Edits to a minibinder against a Rhizobium ribbon-helix-helix domain-containing protein

Target sequence: MKLLPADVERIDALVGEKGRSKFIREAIRQQLDQIAPGDDKSSPPFLEYAGRHEPRLTPSGRSLLLDRIQKDGSLDKMMTGLGYTDPIEFLHALLGFSTLPNRAVSALVAQILPKV

Starting binder, 94 residues: MDEEDKEELIIEFQQILMIIMRFAQYIKKKEEKNGGSRRELRLRRIRIRRAFKRFLKKYRRRFGDGDDAYFIDYDELEKYTDDDFLKIFLELLQ

Predicted structure:
């Protein structure tokens, strides 16, 4: 995800350049809580941007995917459902060594995350 | 590190072991079914092994070489063990 330069300047004016990533992360979480209202204590986030344009899986997101792979019985189905053709690329994403590309995030949100 | 933080880290470690073993099985099943490109399958196994070693290095940095570094669920590990990964795992226990 790319931010507009004007937005980055506004964030930096409020919290300083060193506080930028924390501010963005908390703002995204607050917006997600508003879009999916309910018990804010119910679950931790499945994806973490931490100032990046593409997110990494959190431990909770990893746990969700592992549960779905076990229930559906197919690593191959999960991999292709998220748009991966290289199993090693998917492995790196699951281990947290790499971020998820936007197509995988879209598929995760649409097909795997709990609907609200 | 308190006890709750230790438990979370051990659970994460076990998750990663499960992931590595499932990918090893996945590659092995692809190899058995039709023998596709032997070079490509060998390279994939090497890359899985490297990912596992990278994770173990990260794990040791978080725990150090203390007693907690040996909290491994061997019963779960045996379900998914490939000879290559078992050999690597045993070497790391030495």
């Amino acid at each position: 995800m790319k931010l507009l330069p004007a937005d980055v300047e506004r964030i930096d004016a409020l919290v300083g350049e060193k506080g930028r990533s924390k501010f963005i992360r908390e703002a995204i979480r607050q917006q997600l809580d508003q879009i999916a209202p309910g018990d804010d204590k119910s679950s931790p986030p499945f994806l973490e941007y931490a100032g990046r344009h593409e997110p990494r899986l959190t431990p909770s997101g990893r746990s969700l995917l592992l549960d779905r792979i076990q229930k559906d019985g197919s690593l191959d189905k999960m991999m292709t459902g998220l748009g991966y053709t290289d199993p090693i690329e998917f492995l790196h994403a699951l281990l947290g060594f790499s971020t998820l590309p936007n197509r995988a995030v879209s598929a995760l949100v649409a097909q795997i995350l709990p609907k609200v | 590190m308190d006890e709750e933080d230790k438990e979370e880290l051990i659970i994460e470690f076990q998750q990663i072991l499960m992931i590595i073993m499932r990918f090893a099985q996945y590659i092995k099943k692809k190899e058995e079914k039709n023998g596709g490109s032997r070079r490509e399958l060998r390279l994939r196994r090497i890359r899985i092994r490297r990912a596992f070693k990278r994770f173990l290095k990260k794990y040791r940095r978080r725990f150090g070489d203390g007693d907690d570094a040996y909290f491994i669920d061997y019963d779960e590990l045996e379900k998914y063990t490939d000879d290559d990964f078992l050999k690597i795992f045993l070497e790391l226990l030495q």

The site is a largely helical face of the target, where Leu66, Leu75, Pro87, Ile88, Leu91, Leu94 and Leu95 form a hydrophobic surface bordered by Arg62, Ser63, Asp76 and the loop residue Phe97. The binder meets it with its first two helices. All structures and binding effects described here are computed, not measured. Each variant is made from and compared with the current lead, initially the starting binder.

Ile20Leu is predicted to bind worse. Ile20, in the binder's first helix, rests against target Leu91, and the variant yields no reliable model of the complex. Leucine is just as large and nonpolar, so the position of the branch may matter here.

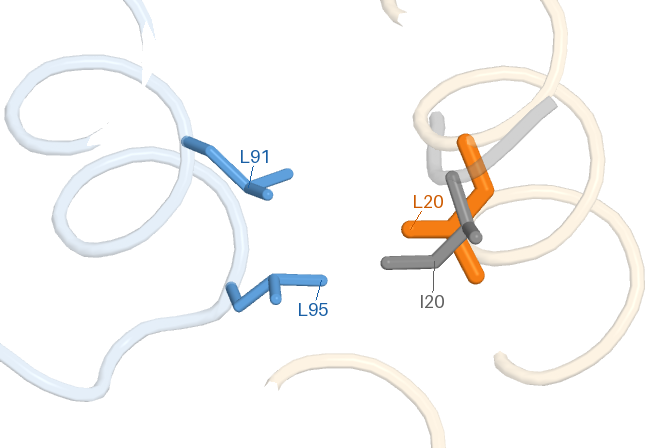
Ile20Leu near target Leu91 and Leu95, with the old side chain gray, the new one orange and target residues blue. Only one of the repeated predictions is pictured each time, with dashes for its possible hydrogen bonds; the discussion ignores those that don't recur across predictions.

With Phe23Leu/Ala51Met, predicted affinity is much lower. Phe23, in the first helix, lies among target Leu75, Pro87, Phe90, Leu91 and Leu94, while Ala51, in the second, meets Leu91. The variant cannot be placed with confidence. Either losing the ring or crowding Leu91 with methionine could be responsible.

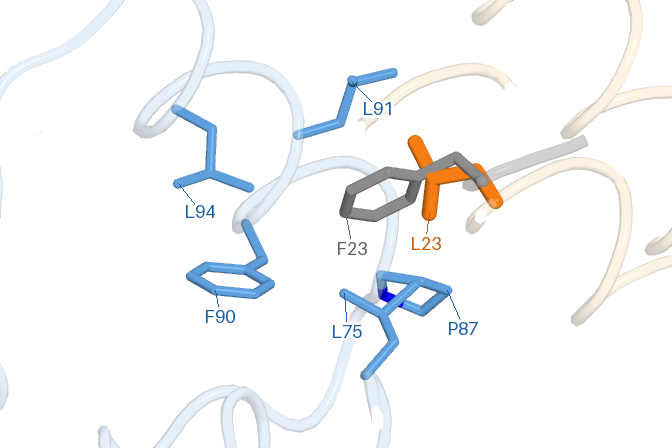
Phe23Leu, overlaid on the earlier pose, with target Leu75, Pro87, Phe90, Leu91 and Leu94.

Ile19Ala/Arg47Lys sharply reduces predicted binding. First-helix Ile19 contacts target Arg62, Leu66, Leu94 and Leu95, and second-helix Arg47 lies against target Ile88 and forms a salt bridge with Asp86. No dependable pose emerges. Alanine gives up nonpolar bulk and lysine keeps the charge with less reach, but their effects cannot be separated.

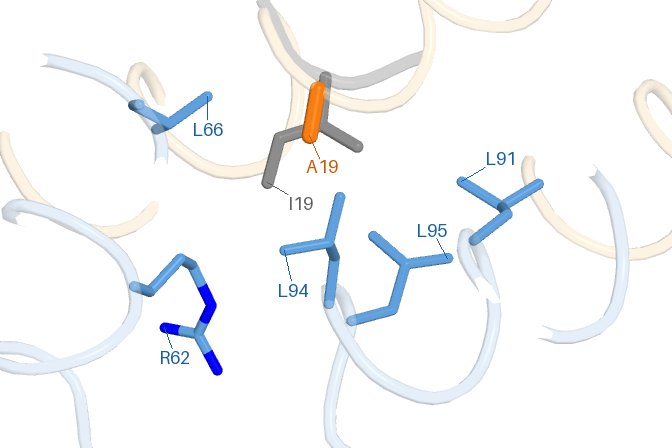
Ile19Ala, overlaid on the earlier pose, with target Arg62, Leu66, Leu91, Leu94 and Leu95.

Ile27Lys is predicted to bind far worse. Ile27, in the first helix, only grazes target Pro87, yet the variant's placement becomes uncertain. That small contact hardly explains the loss; a charge may be unwelcome beside the hydrophobic surface or may disturb the binder's own packing.

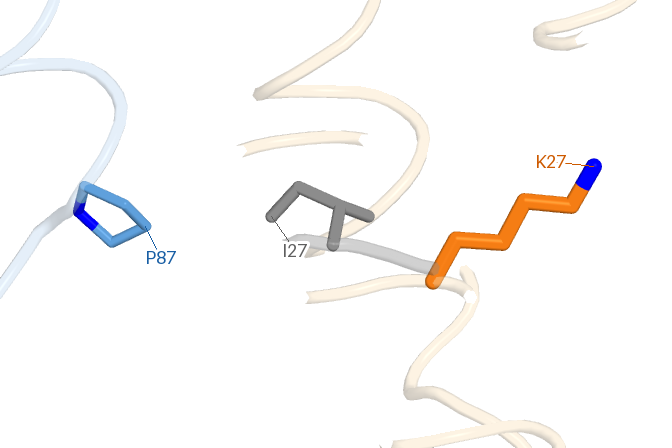
Ile27Lys, overlaid on the earlier pose, with target Pro87.

Predicted affinity is lower for Arg54Ala. Arg54, in the second helix, leans on target Phe97, and without it the complex is not reliably modelled. Arginine can lay its flat, charged end against an aromatic ring, an interaction that alanine probably forfeits.

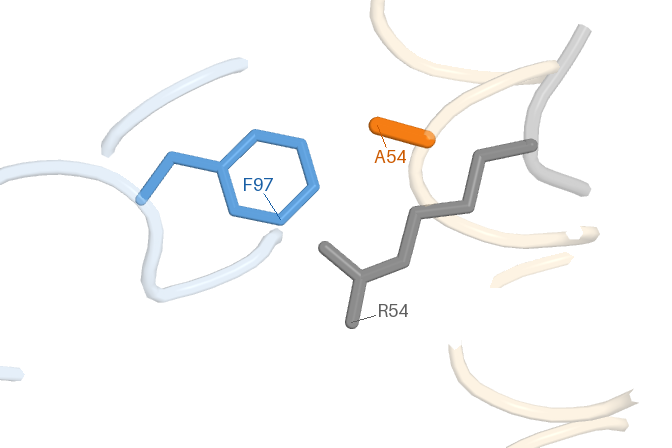
Arg54Ala beside target Phe97.

For Ile48Arg, predicted binding is greatly reduced. Ile48, also in the second helix, sits against target Ile88 and Leu91. The variant has no trustworthy pose, plausibly because these nonpolar neighbours offer nothing to offset the cost of burying a charge.

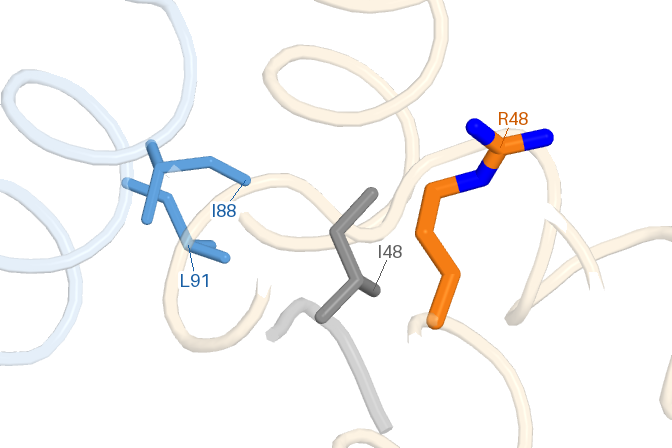
Ile48Arg, overlaid on the earlier pose, with target Ile88 and Leu91.

Glu12Gln gives much lower predicted affinity. Glu12, in the first helix, forms a salt bridge with target Arg62, and the variant's binding mode is unresolved. Glutamine has almost the same shape but is neutral, which suggests that the negative charge is what counts.

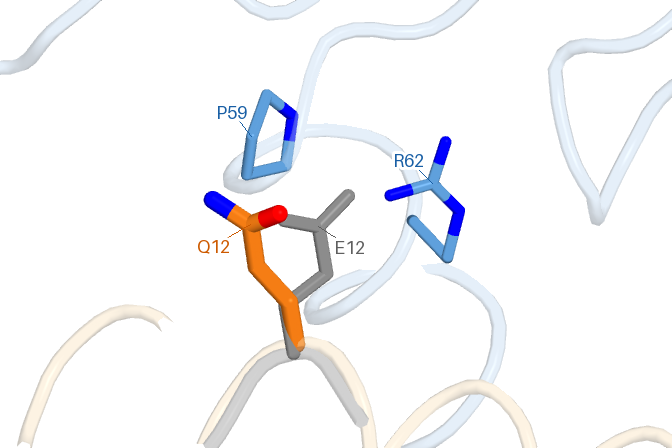
Glu12Gln near target Pro59 and Arg62.

Tyr26Phe/Ala51Ser is predicted to bind much worse. First-helix Tyr26 contacts target Leu75, Asp76 and Pro87 and hydrogen-bonds to Asp76. The edits remove its hydroxyl and add another at binder position 51, beside nonpolar target Leu91. No convincing complex results, and either change might be the cause.

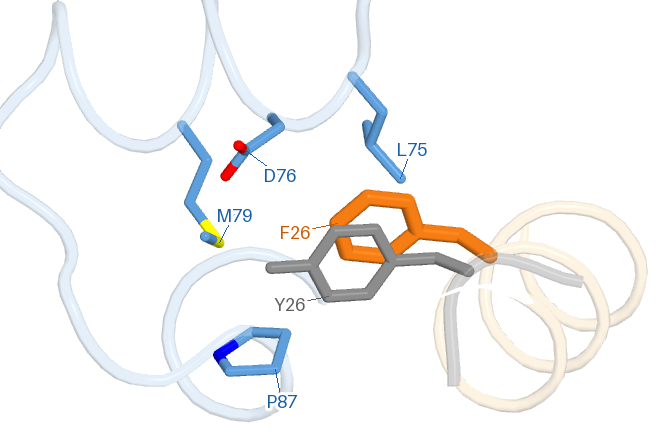
Tyr26Phe with target Leu75, Asp76, Met79 and Pro87.

Phe23Leu on its own strongly reduces predicted binding. It too leaves the pose in doubt, so the earlier pairing with Ala51Met is not needed for a large loss. Leucine is hydrophobic, but it probably cannot span the surface between target Leu75 and Leu94 as a flat ring does.

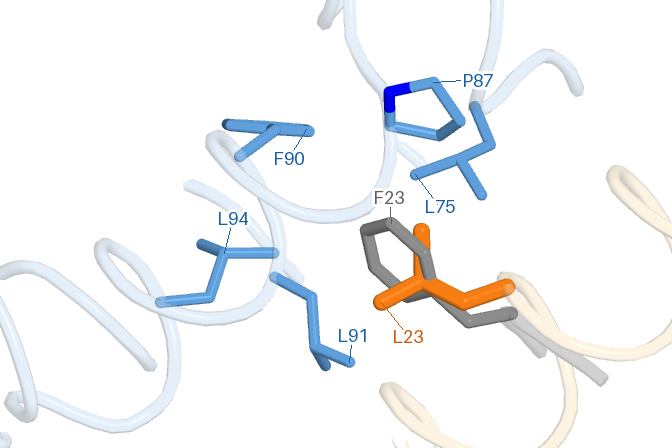
Phe23Leu, overlaid on the earlier pose, among target Leu75, Pro87, Phe90, Leu91 and Leu94.

With Ile19Trp/Arg44Phe, predicted affinity is far lower. Arg44, in the second helix, just brushes target Ile88, whereas Ile19 is closely surrounded. Tryptophan may be too bulky for the space between target Leu66 and Leu94, although the paired edits and the lack of a credible pose leave this open.

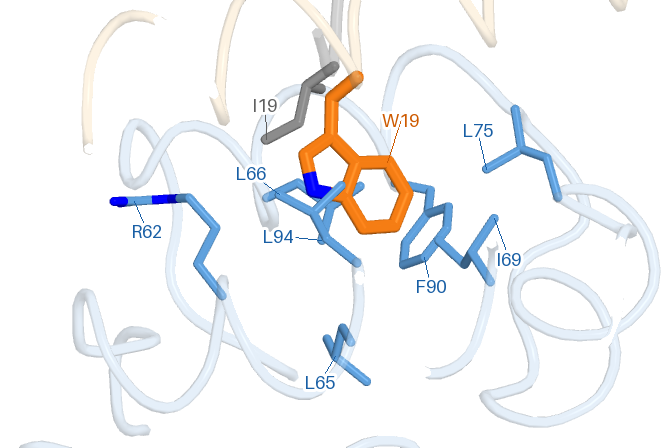
Ile19Trp, overlaid on the earlier pose, with target residues including Arg62, Leu66, Ile69 and Leu94.

Phe23Ala/Ile48Thr is predicted to bind far worse. Both original side chains contact target Leu91, one from each helix, and the variant finds no well-defined position. Removing a ring and making an isoleucine smaller and more polar presumably depletes the hydrophobic centre, though each edit's share is unknown.

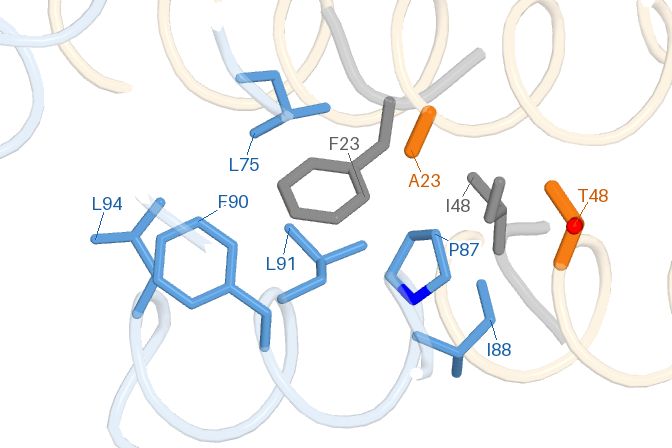
Phe23Ala/Ile48Thr with target Leu75, Pro87, Ile88, Phe90, Leu91 and Leu94.

Gln15Asp greatly improves predicted binding. Gln15, in the first helix, contacts only target Leu66. Aspartate keeps that contact and also sits against target Ser63 and hydrogen-bonds to it, while binder Met18 now reaches Leu66. The short carboxylate seems well placed to accept a bond from serine, and nearby target Arg62 may favor its charge. This variant becomes the current lead.

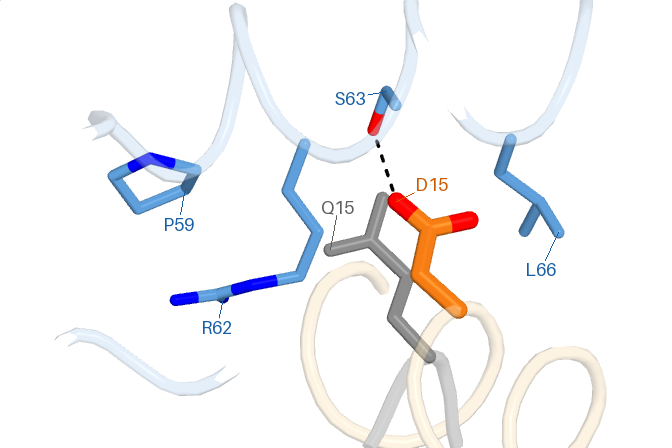
Gln15Asp with target Pro59, Arg62, Ser63 and Leu66.

Predicted affinity is much lower with Arg54Tyr. Tyrosine could in principle stack on target Phe97, but no reliable pose is obtained. Together with the alanine result, this suggests that the binder needs arginine's charge or flexible reach here, rather than bulk alone.

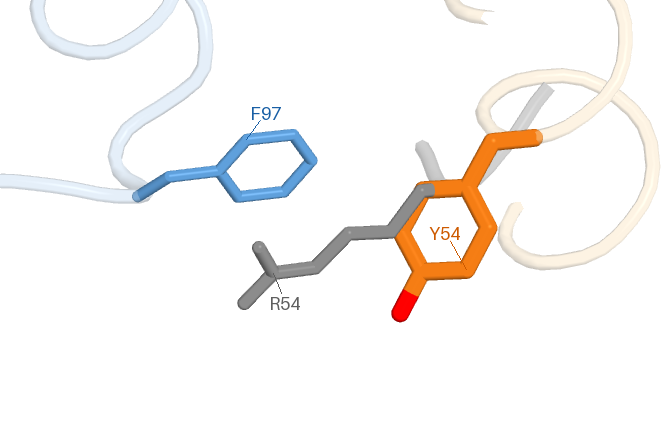
Arg54Tyr, overlaid on the earlier pose, with target Phe97.

Ile19Leu is predicted to bind worse. In the current lead, Ile19 contacts target Arg62, Leu66 and Leu94. Leucine keeps the latter two but trades Arg62 for Leu91, and binder Glu12 gains contact with target Pro59. Isoleucine's shape appears to fit this spot best, in keeping with the alanine and tryptophan variants.

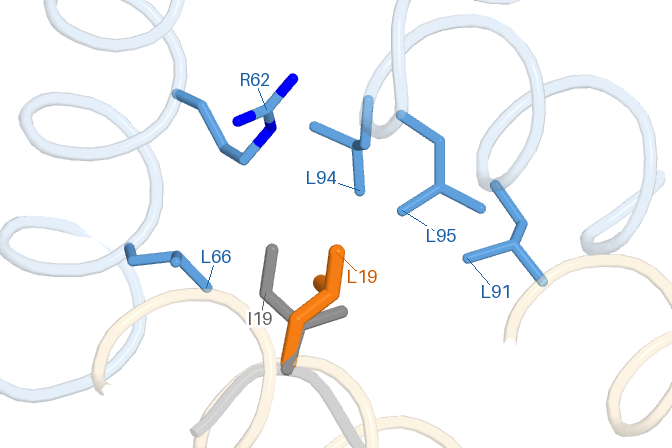
Ile19Leu with target Arg62, Leu66, Leu91, Leu94 and Leu95.

With Lys58Arg/Phe85Val, predicted affinity is higher. Neither original residue steadily touches the target. Arg58, in the second helix, now skims target Phe97, Val85 in the fourth helix makes no lasting contact, and binder Tyr26 gains target Met79. These modest changes do not clearly explain the gain or assign it to one edit. Both are carried into the current lead.

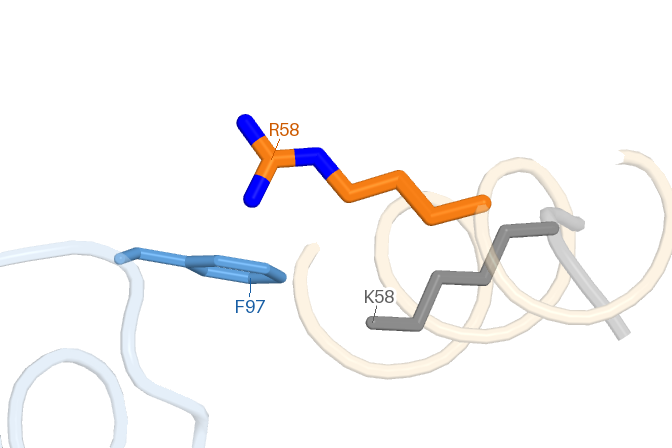
Lys58Arg near target Phe97, with the previous binder overlaid on the new pose.

Arg44Trp leaves predicted binding essentially unchanged. Arg44 contacts target Pro87 in the current lead; tryptophan adds Ile88, but the salt bridge between binder Lys30 and target Asp76 is lost. The two changes may cancel, and the edit is not kept. This tolerance of a ring points tentatively to Ile19Trp as the cause of the earlier paired loss.

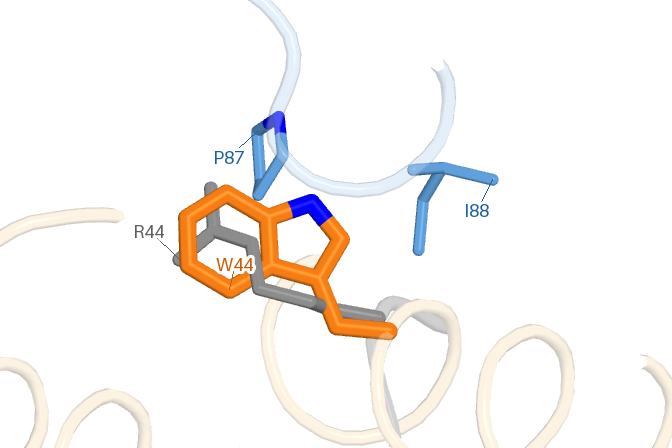
Arg44Trp with target Pro87 and Ile88.

Phe23Val is predicted to bind much worse. Valine still touches target Leu75, Pro87 and Leu91 but falls short of Leu94. Binder Arg22 loses target Ile69 and Lys30 loses its salt bridge, although binder Tyr26 gains a hydrogen bond to target Asp76 and Ile27 settles against Pro87. As with leucine, an aliphatic side chain seems unable to fill the ring's place.

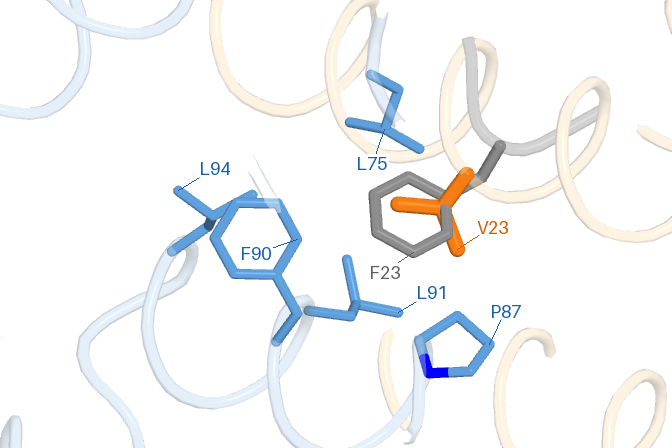
Phe23Val with target Leu75, Pro87, Phe90, Leu91 and Leu94.

For Phe23Tyr, predicted binding is about the same. Tyrosine keeps target Leu75, Pro87 and Leu91, loses Leu94, and hydrogen-bonds to the backbone of Pro87 and Leu91. Binder Phe55 gains target Phe97, while binder Tyr26 and Ile48 lose target Met79 and Ile88, respectively. Retaining the ring probably preserves the fit, and the backbone bonds may pay for burying the hydroxyl. The current lead keeps phenylalanine.

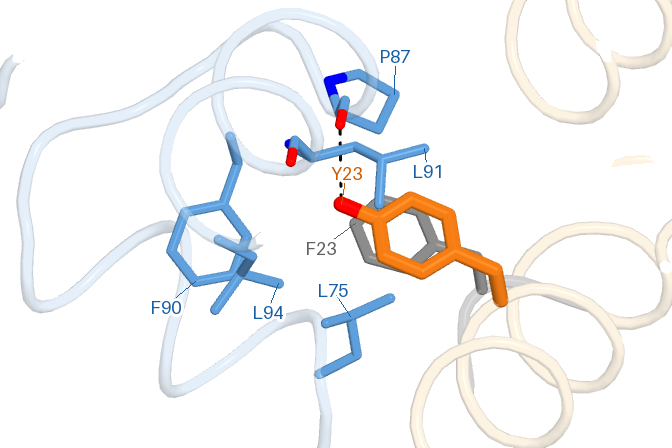
Phe23Tyr with target Leu75, Pro87, Phe90, Leu91 and Leu94.

Tyr80Lys gives far lower predicted affinity. Position 80, in the binder's third helix, has no steady target contact before or after. Binder Arg22 and Lys30 lose their interactions with target Ile69 and Asp76, while binder Phe23 gains target Phe90 and Tyr26 hydrogen-bonds to Asp76. The effect appears indirect, perhaps through loss of the tyrosine's support for the binder's fold.

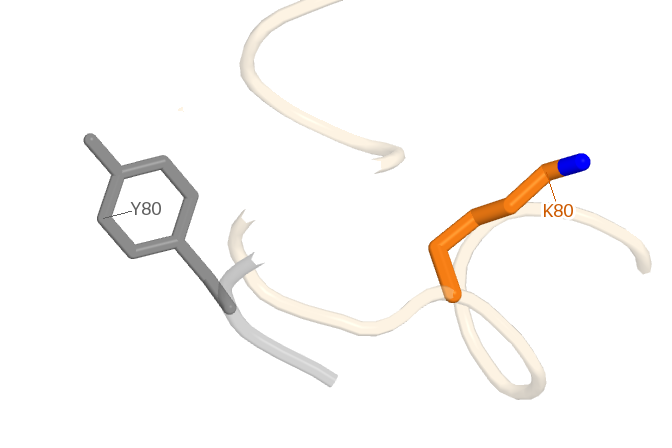
Tyr80Lys, with the previous binder overlaid on the new pose and no target residue close enough to show.

The best design carries Gln15Asp/Lys58Arg/Phe85Val. It has a confidently modelled interface and is predicted to bind far better than the starting binder.

Final binder: MDEEDKEELIIEFQDILMIIMRFAQYIKKKEEKNGGSRRELRLRRIRIRRAFKRFLKRYRRRFGDGDDAYFIDYDELEKYTDDDVLKIFLELLQ

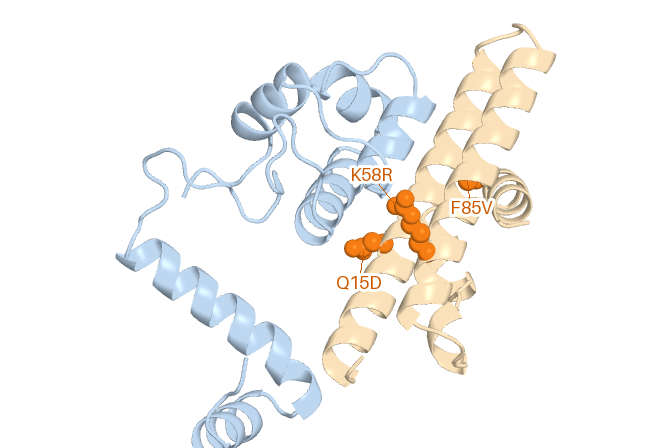
The final complex, with the target pale blue, the binder pale orange and side chains that differ from the start as orange spheres.

For this target, the predictions favor a closely fitted hydrophobic centre with specific polar partners at its edge. The binder needs an aromatic ring, phenylalanine or tyrosine, at position 23 against target Leu75, Pro87 and Leu91. Isoleucine is preferred to leucine at binder positions 19 and 20, and nonpolar Ile48 suits target Ile88 and Leu91. At the edge, acidic residues are favored at binder positions 12 and 15, facing target Arg62 and Ser63, as is arginine at 54 against target Phe97. Binder Tyr26 and Ala51 remain in the interface but are tested only in combinations, and the benefit of Arg58 and Val85 belongs to the pair. Binder position 44 tolerates tryptophan without gain. The predictions argue against shrinking the side chain at binder position 23, neutralizing Glu12, placing positive charge at 27 or 48, and assuming that a residue away from the target, such as Tyr80, can be changed freely.